# Substitutions in a minibinder against a bacterial HTH marR-type domain-containing protein

Target sequence: MPMQMTLGTQLRHLIELLDGAVQRNYAAMGLAYRPRYTPIMRALMAQEPSSLGDVAQCAGITQPAASQTVALMIADGLIETAPSTDGRQKLLRLSPAGRAIADELRKAWACTAMAAQSLDDDLPTPLTGLLAEAIKALDAKSFDERIRSAQALKNAQKDAK

Starting binder sequence: SNSISLEELFRQFEELKRLAAEAAAADGESDEAQMLQAGFFAMNEFFGESSEAEIEANKNRFGEALLLYL

Folding the sequences together gives this model.
Amino acid sequence: MPMQMTLGTQLRHLIELLDGAVQRNYAAMGLAYRPRYTPIMRALMAQEPSSLGDVAQCAGITQPAASQTVALMIADGLIETAPSTDGRQKLLRLSPAGRAIADELRKAWACTAMAAQSLDDDLPTPLTGLLAEAIKALDAKSFDERIRSAQALKNAQKDAK
Amino acid sequence: SNSISLEELFRQFEELKRLAAEAAAADGESDEAQMLQAGFFAMNEFFGESSEAEIEANKNRFGEALLLYL
Repeated sequence: MPMQMTLGTQLRHLIELLDGAVQRNYAAMGLAYRPRYTPIMRALMAQEPSSLGDVAQCAGITQPAASQTVALMIADGLIETAPSTDGRQKLLRLSPAGRAIADELRKAWACTAMAAQSLDDDLPTPLTGLLAEAIKALDAKSFDERIRSAQALKNAQKDAK
Repeated sequence: SNSISLEELFRQFEELKRLAAEAAAADGESDEAQMLQAGFFAMNEFFGESSEAEIEANKNRFGEALLLYL
């Protein structure tokens, strides 16, 4: 009998299942690479050299969050800085070590995409499409607003009897 | 030079820690405070996960990472 879980608990558990498996796959391939790096890695593979601000925007995260991950990737030897043509800001680019794993990462991501598709095939609705729609719905009517509406309904139901 | 001594690396880390604390005390919600705190947390995590031998072997990369914030 499955335990009842909140939406937040279910999402956290799903992320742990996916990232745990992906991280073990990277380790089995001999890659010194962490799943948390992927938004930054994809951004740099699409456009390098790039400023920290451009990387954050491409990755869809805040600049402090991007900077934290970039710092770890520099320390791990995957990213290096380079001066900009104007000499005022530092640009980010993949190091030779970062590029050496790029082909292996593309293979791993293609495999992970096939695995994700197989999960979607077991479901009545593709999960990624449903997640995109859920995010759009929450942008239109926030979860805060949905909580307030539920409280008002709950209070009206109590008052009605 | 393009090489950093271990002593200078730790000095720069302590400077980052100090700057992050000062910015947080002045206005913890400012962009500056958030960036410095992010840098401190990243470097503190990396130093905490690394042995002294690993830090010594990789000190130039650690110094490069610190330059994002200093």

Every verdict on binding here comes from a prediction of the interface, so structures and outcomes alike are computed rather than measured.

## Ala65Leu

The first mutant enlarges Ala65, in binder helix 3. It is compared with the reference, meaning the best design so far, here the starting binder. The substitution is predicted to be deleterious. Neither design can be placed reliably on the target, so contacts cannot explain why.

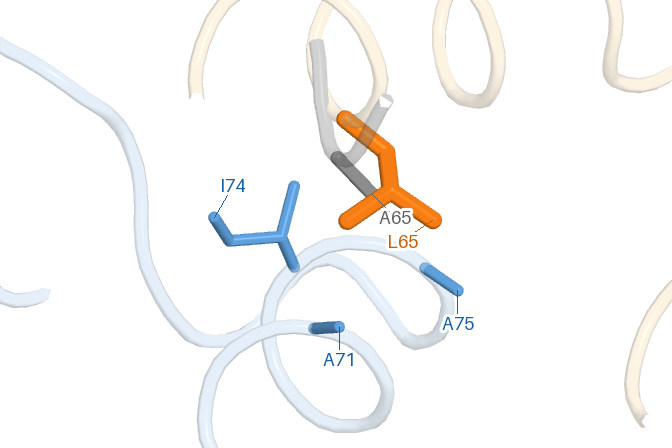
Ala65Leu, with the old side chain in gray, the new one in orange, and target Ala71, Ile74 and Ala75 in blue. These views use one predicted model apiece and draw its polar contacts as dashes; the text follows the consensus of the predictions, so the two can differ.

## Met35His

In binder helix 2, flexible Met35, whose contacts are uncertain, becomes a more polar histidine. This mutant comes out behind in the prediction and is dropped. Its binding mode is also unresolved.

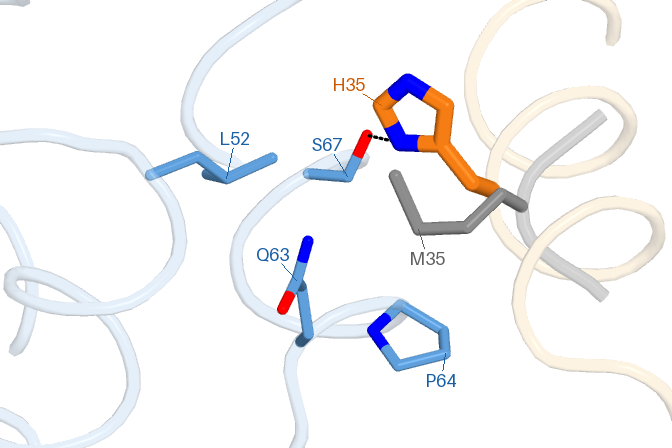
Met35His beside target Leu52, Gln63, Pro64 and Ser67.

## Tyr69Phe

This substitution removes the hydroxyl from Tyr69 in binder helix 3. It is predicted to be neutral, and tyrosine stays. With neither design convincingly docked, the tie says little about the hydroxyl's role.

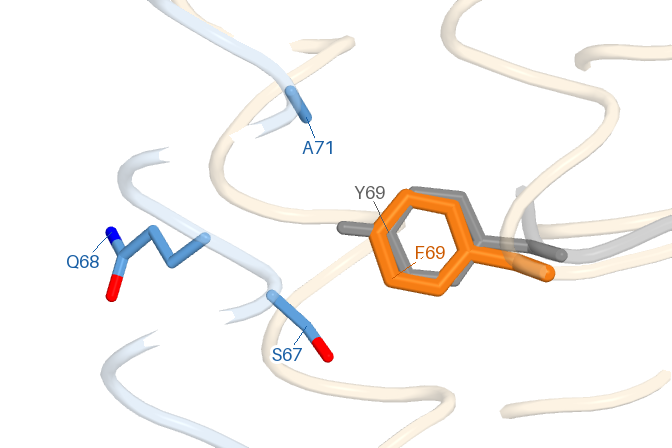
Tyr69Phe with target Ser67, Gln68 and Ala71.

## Leu67Val

Leu67, in binder helix 3, has no established partner and becomes the shorter, still hydrophobic valine. The result is a predicted loss, leaving the reference unchanged. Contacts remain uncertain, though valine's low helix propensity may contribute.

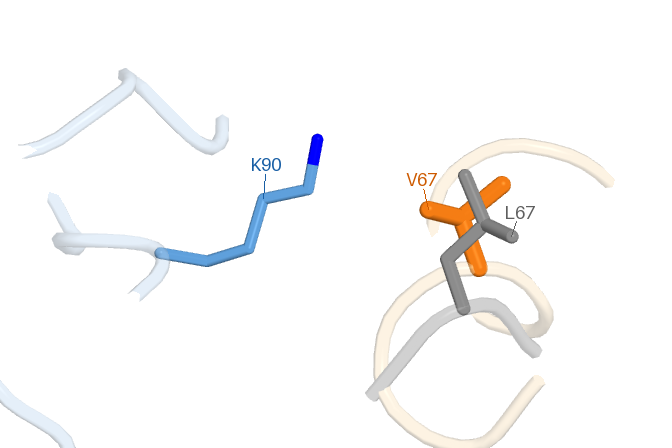
Leu67Val near target Lys90.

## Leu68Pro

Proline replaces the neighboring binder residue, Leu68, whose contacts are equally unclear. The substitution is predicted to impair binding and is discarded. No dependable placement emerges, but proline lacks a backbone amide hydrogen and plausibly disturbs helix 3.

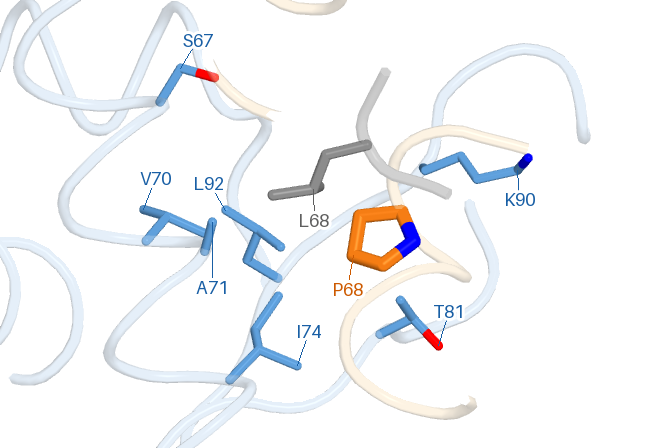
Leu68Pro among target residues including Ser67, Val70, Ala71 and Ile74.

## Arg61Met

Arg61, in binder helix 3, gives way to uncharged methionine. The prediction puts this mutant behind, so arginine stays. Its charge or hydrogen bonding may matter, but neither modelled complex is reliable enough to tell.

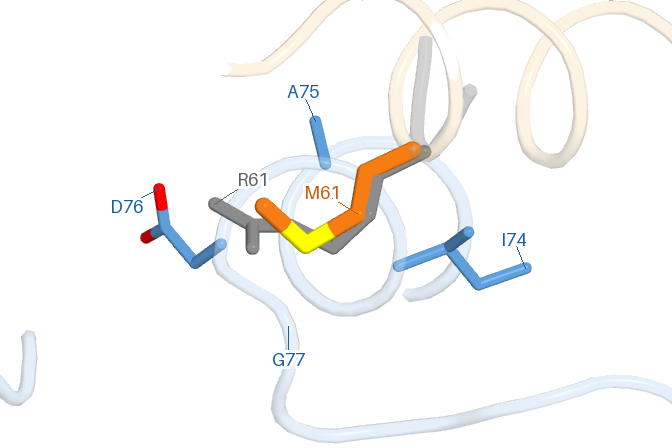
Arg61Met alongside target Ile74, Ala75, Asp76 and Gly77.

## Leu67Gln

Binder Leu67 now becomes glutamine, which is polar and well suited to helices. The predicted gain is large, and this mutant becomes the reference.

The binder now adopts a well-defined position, although Gln67 only grazes target Lys90. Since hydrophobic valine fares worse than leucine, this site may prefer a polar group that tolerates water. So slight a contact does not itself explain the size of the gain.

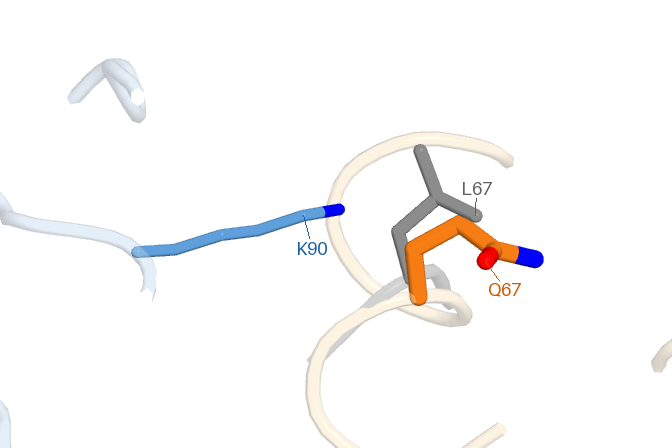
Leu67Gln near target Lys90.

## Glu64Ile

Glu64, in binder helix 3, rests against target Ile74 and Thr81 and hydrogen bonds to the side chain and backbone of Thr81. Substituting isoleucine is predicted to destabilize the complex severely, so glutamate stays. The mutant has no reliable placement, probably because a hydrocarbon side chain cannot supply those hydrogen bonds.

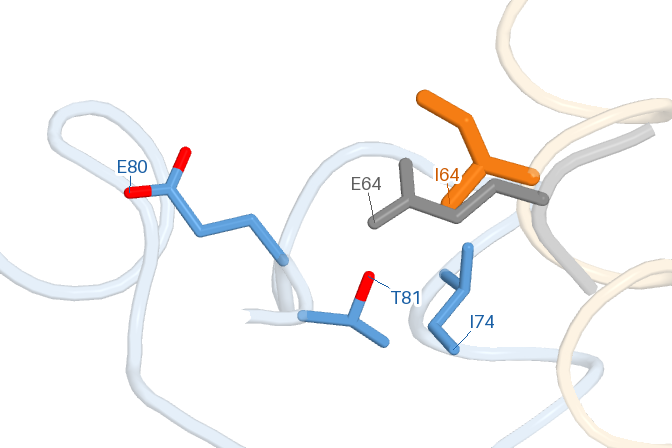
Glu64Ile with target Ile74, Glu80 and Thr81.

## Glu49Trp

Tryptophan replaces Glu49, which forms a salt bridge from binder helix 2 to target Arg34. This mutant comes out far behind in the prediction and is set aside. Trp49 merely brushes Arg34, and the lost charge pairing likely outweighs a new contact between binder Tyr69 and target Ala71.

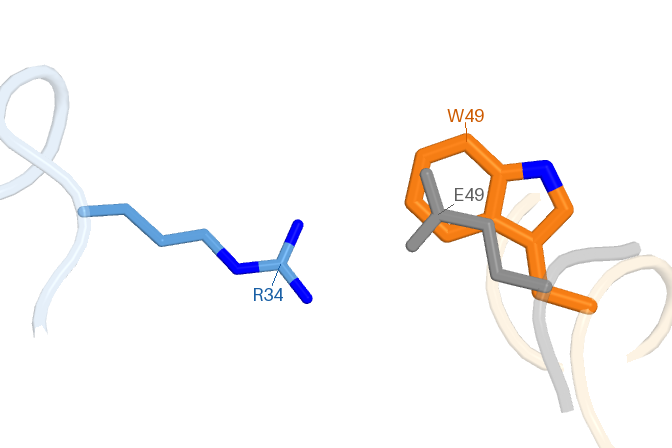
Glu49Trp beside target Arg34.

## Phe40Val

Phe40, in binder helix 2, makes no consistent contact with the target. Changing it to valine is predicted to be beneficial, and the substitution joins Leu67Gln in the reference.

Val40 has no regular target partner either, but binder Ala38 now meets target Gln68. The effect is presumably indirect: removing the bulky ring may let helix 2 settle more favorably against the target.

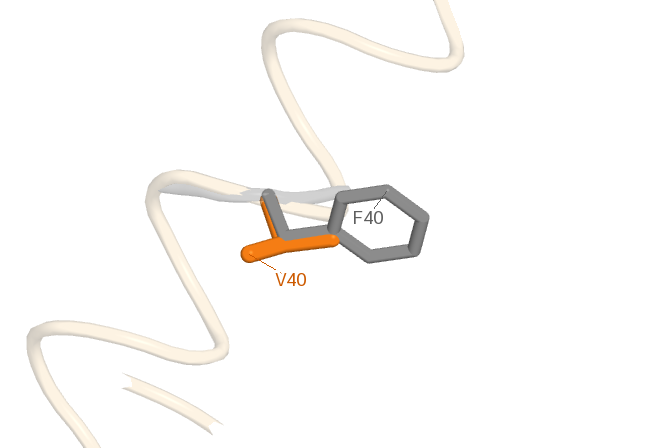
Phe40Val, with no target residue close enough to be drawn.

## Glu49Asp

Binder Glu49, the partner of target Arg34, is shortened to aspartate. Predicted binding is essentially unchanged, and the reference keeps glutamate. Asp49 preserves the salt bridge. Taken with the tryptophan mutant, this suggests that negative charge matters more here than exact reach.

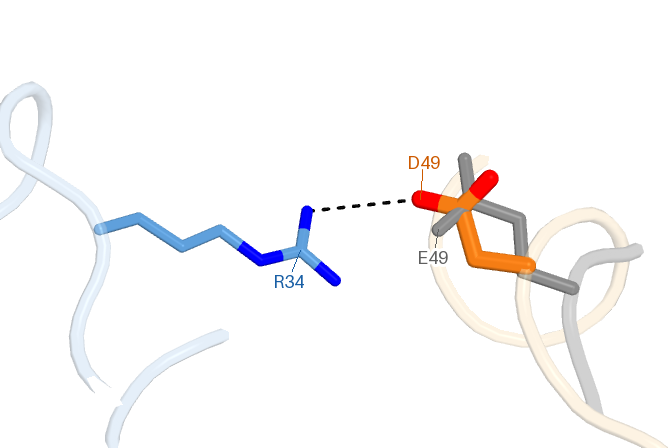
Glu49Asp beside target Arg34.

## Met35Glu

Binder Met35 lies against Gln63, Pro64 and Ser67 on a target helix. Replacing it with glutamate brings a large predicted loss, so methionine stays. The binder no longer docks convincingly. Burying a charge on this patch is probably costly, and a preference for nonpolar packing would also fit the histidine result.

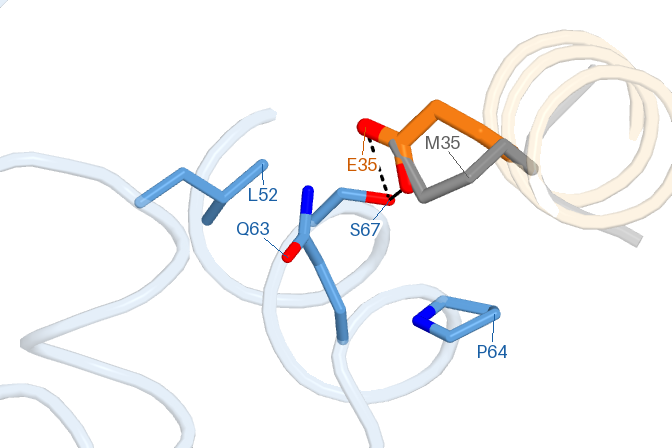
Met35Glu with target Leu52, Gln63, Pro64 and Ser67.

## Glu64Tyr

Tyrosine takes the place of binder Glu64, which contacts target Ile74 and hydrogen bonds to Thr81 on a target strand. The substitution is predicted to be strongly deleterious and is rejected. As with isoleucine, the binding mode becomes uncertain. Tyrosine can hydrogen bond, but its rigid ring probably cannot reproduce the carboxylate's geometry.

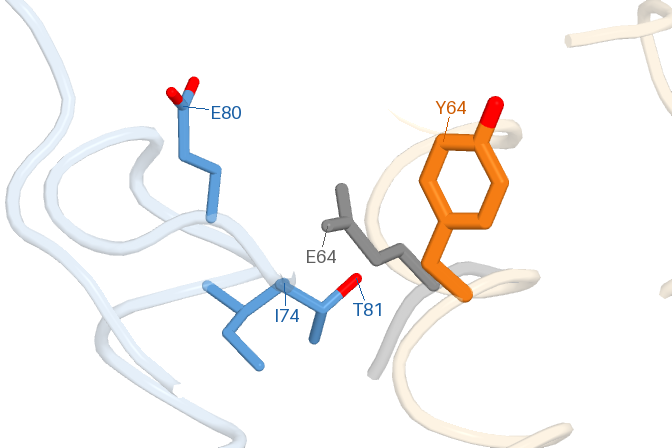
Glu64Tyr laid onto the earlier design's pose, with target Ile74, Glu80 and Thr81.

## Tyr69Phe with Gln67 and Val40

In the current reference, binder Tyr69 leans on target Ser67, hydrogen bonding to its side chain and to the backbone of target Ser67 and Gln68. Changing it to phenylalanine is predicted to impair binding, and tyrosine is retained.

Phe69 touches target Ser67 and Ala71 but loses the hydrogen bonds, the likely cause, and binder Ala38 parts from target Gln68. A substitution that looks neutral in a poorly docked design can thus matter once the interface is defined.

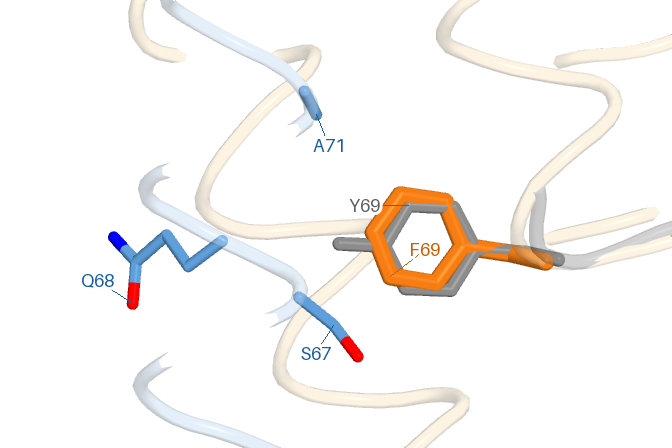
Tyr69Phe beside target Ser67, Gln68 and Ala71.

## Phe46Ile

Phe46, in binder helix 2, covers target Leu72 and Ala75. The isoleucine mutant comes out ahead in the prediction and becomes the reference.

Ile46 keeps those contacts and adds target Ala71, while binder Met35 loses touch with target Ser67. A compact, branched side chain may fit this hydrophobic helix face better than a flat ring.

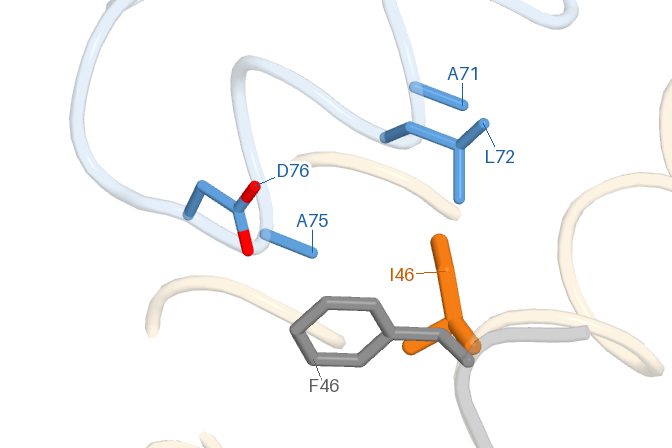
Phe46Ile with target Ala71, Leu72, Ala75 and Asp76.

## Glu7Pro

Glu7, in binder helix 1, has no lasting target contact and is changed to proline. The effect is predicted to be neutral, and the substitution is not kept. Pro7 also stays out of the interface. It may be tolerated because proline does less harm near the start of a helix.

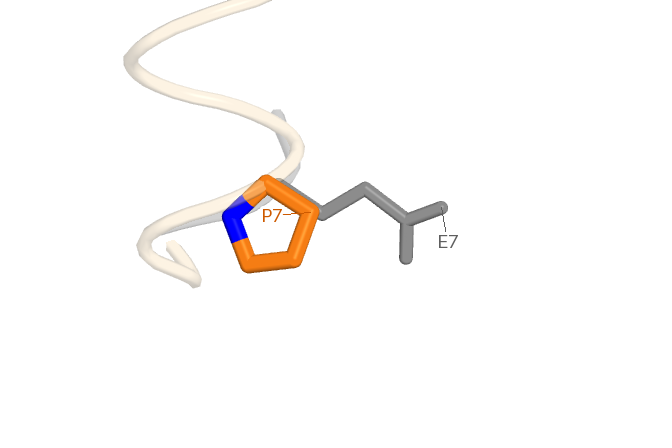
Glu7Pro, with no target residue near enough to be shown.

## Ala65Leu with Gln67, Val40 and Ile46

Binder Ala65 nestles against target Ala71 and Ile74. Enlarging it to leucine is predicted to destabilize the complex greatly, so alanine stays.

Leu65 touches the same residues, and binder Gln34, Met35 and Arg61 gain contacts with target Pro64, Ser67 and Ile74, respectively. However, binder Glu64 loses its contact with target Ile74 and its hydrogen bonds to target Thr81. The extra bulk probably shifts helix 3, at a cost the added contacts cannot repay.

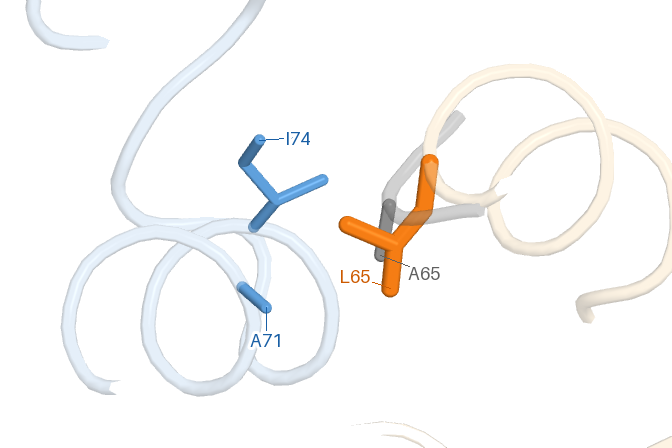
Ala65Leu against target Ala71 and Ile74.

## Leu67Gln, Phe40Val and Phe46Ile together

The best design carries these three substitutions. It comes out far ahead of the start in the prediction and has a confidently modelled interface.

Final binder sequence: SNSISLEELFRQFEELKRLAAEAAAADGESDEAQMLQAGVFAMNEIFGESSEAEIEANKNRFGEALQLYL

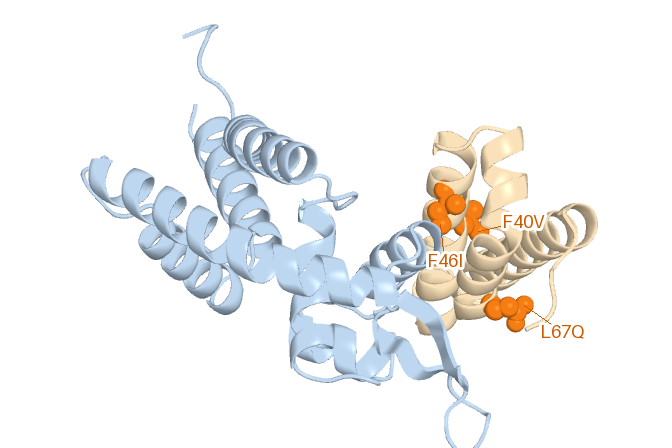
The whole final complex, with the target in pale blue, the binder in pale orange, and side chains that differ from the start as orange spheres.

## What this target wants from a binder

The predictions favor a largely nonpolar contact surface on binder helices 2 and 3. On helix 2, hydrophobic Met35 meets target Leu52, Gln63 and Pro64, small Ala38 and Ala42 lie against target Gln68, and branched Ile46 covers target Ala71, Leu72 and Ala75. On helix 3, Phe62 meets target Ala75, Leu68 meets target Ser67 and Val70, and small Ala65 fits against target Ala71 and Ile74.

They also favor specific polar partners: binder Glu64 for target Thr81, the binder's Tyr69 hydroxyl for target Ser67 and Gln68, and binder Arg61 for the backbone of target Ala75. Acidic side chains suit the target's arginines, with binder Glu45 pairing with Arg34 and Arg36, and either glutamate or aspartate at binder position 49 pairing with Arg34. Outside the main contacts, the binder fares better with glutamine at 67 and valine at 40.

The predictions disfavor histidine or glutamate at binder position 35, tryptophan in place of the acid at 49, and proline at 68. They also weigh against removing the hydroxyl of binder Tyr69, and heavily against disrupting the hydrogen bonds of binder Glu64, whether by replacing it or by adding bulk beside it at 65.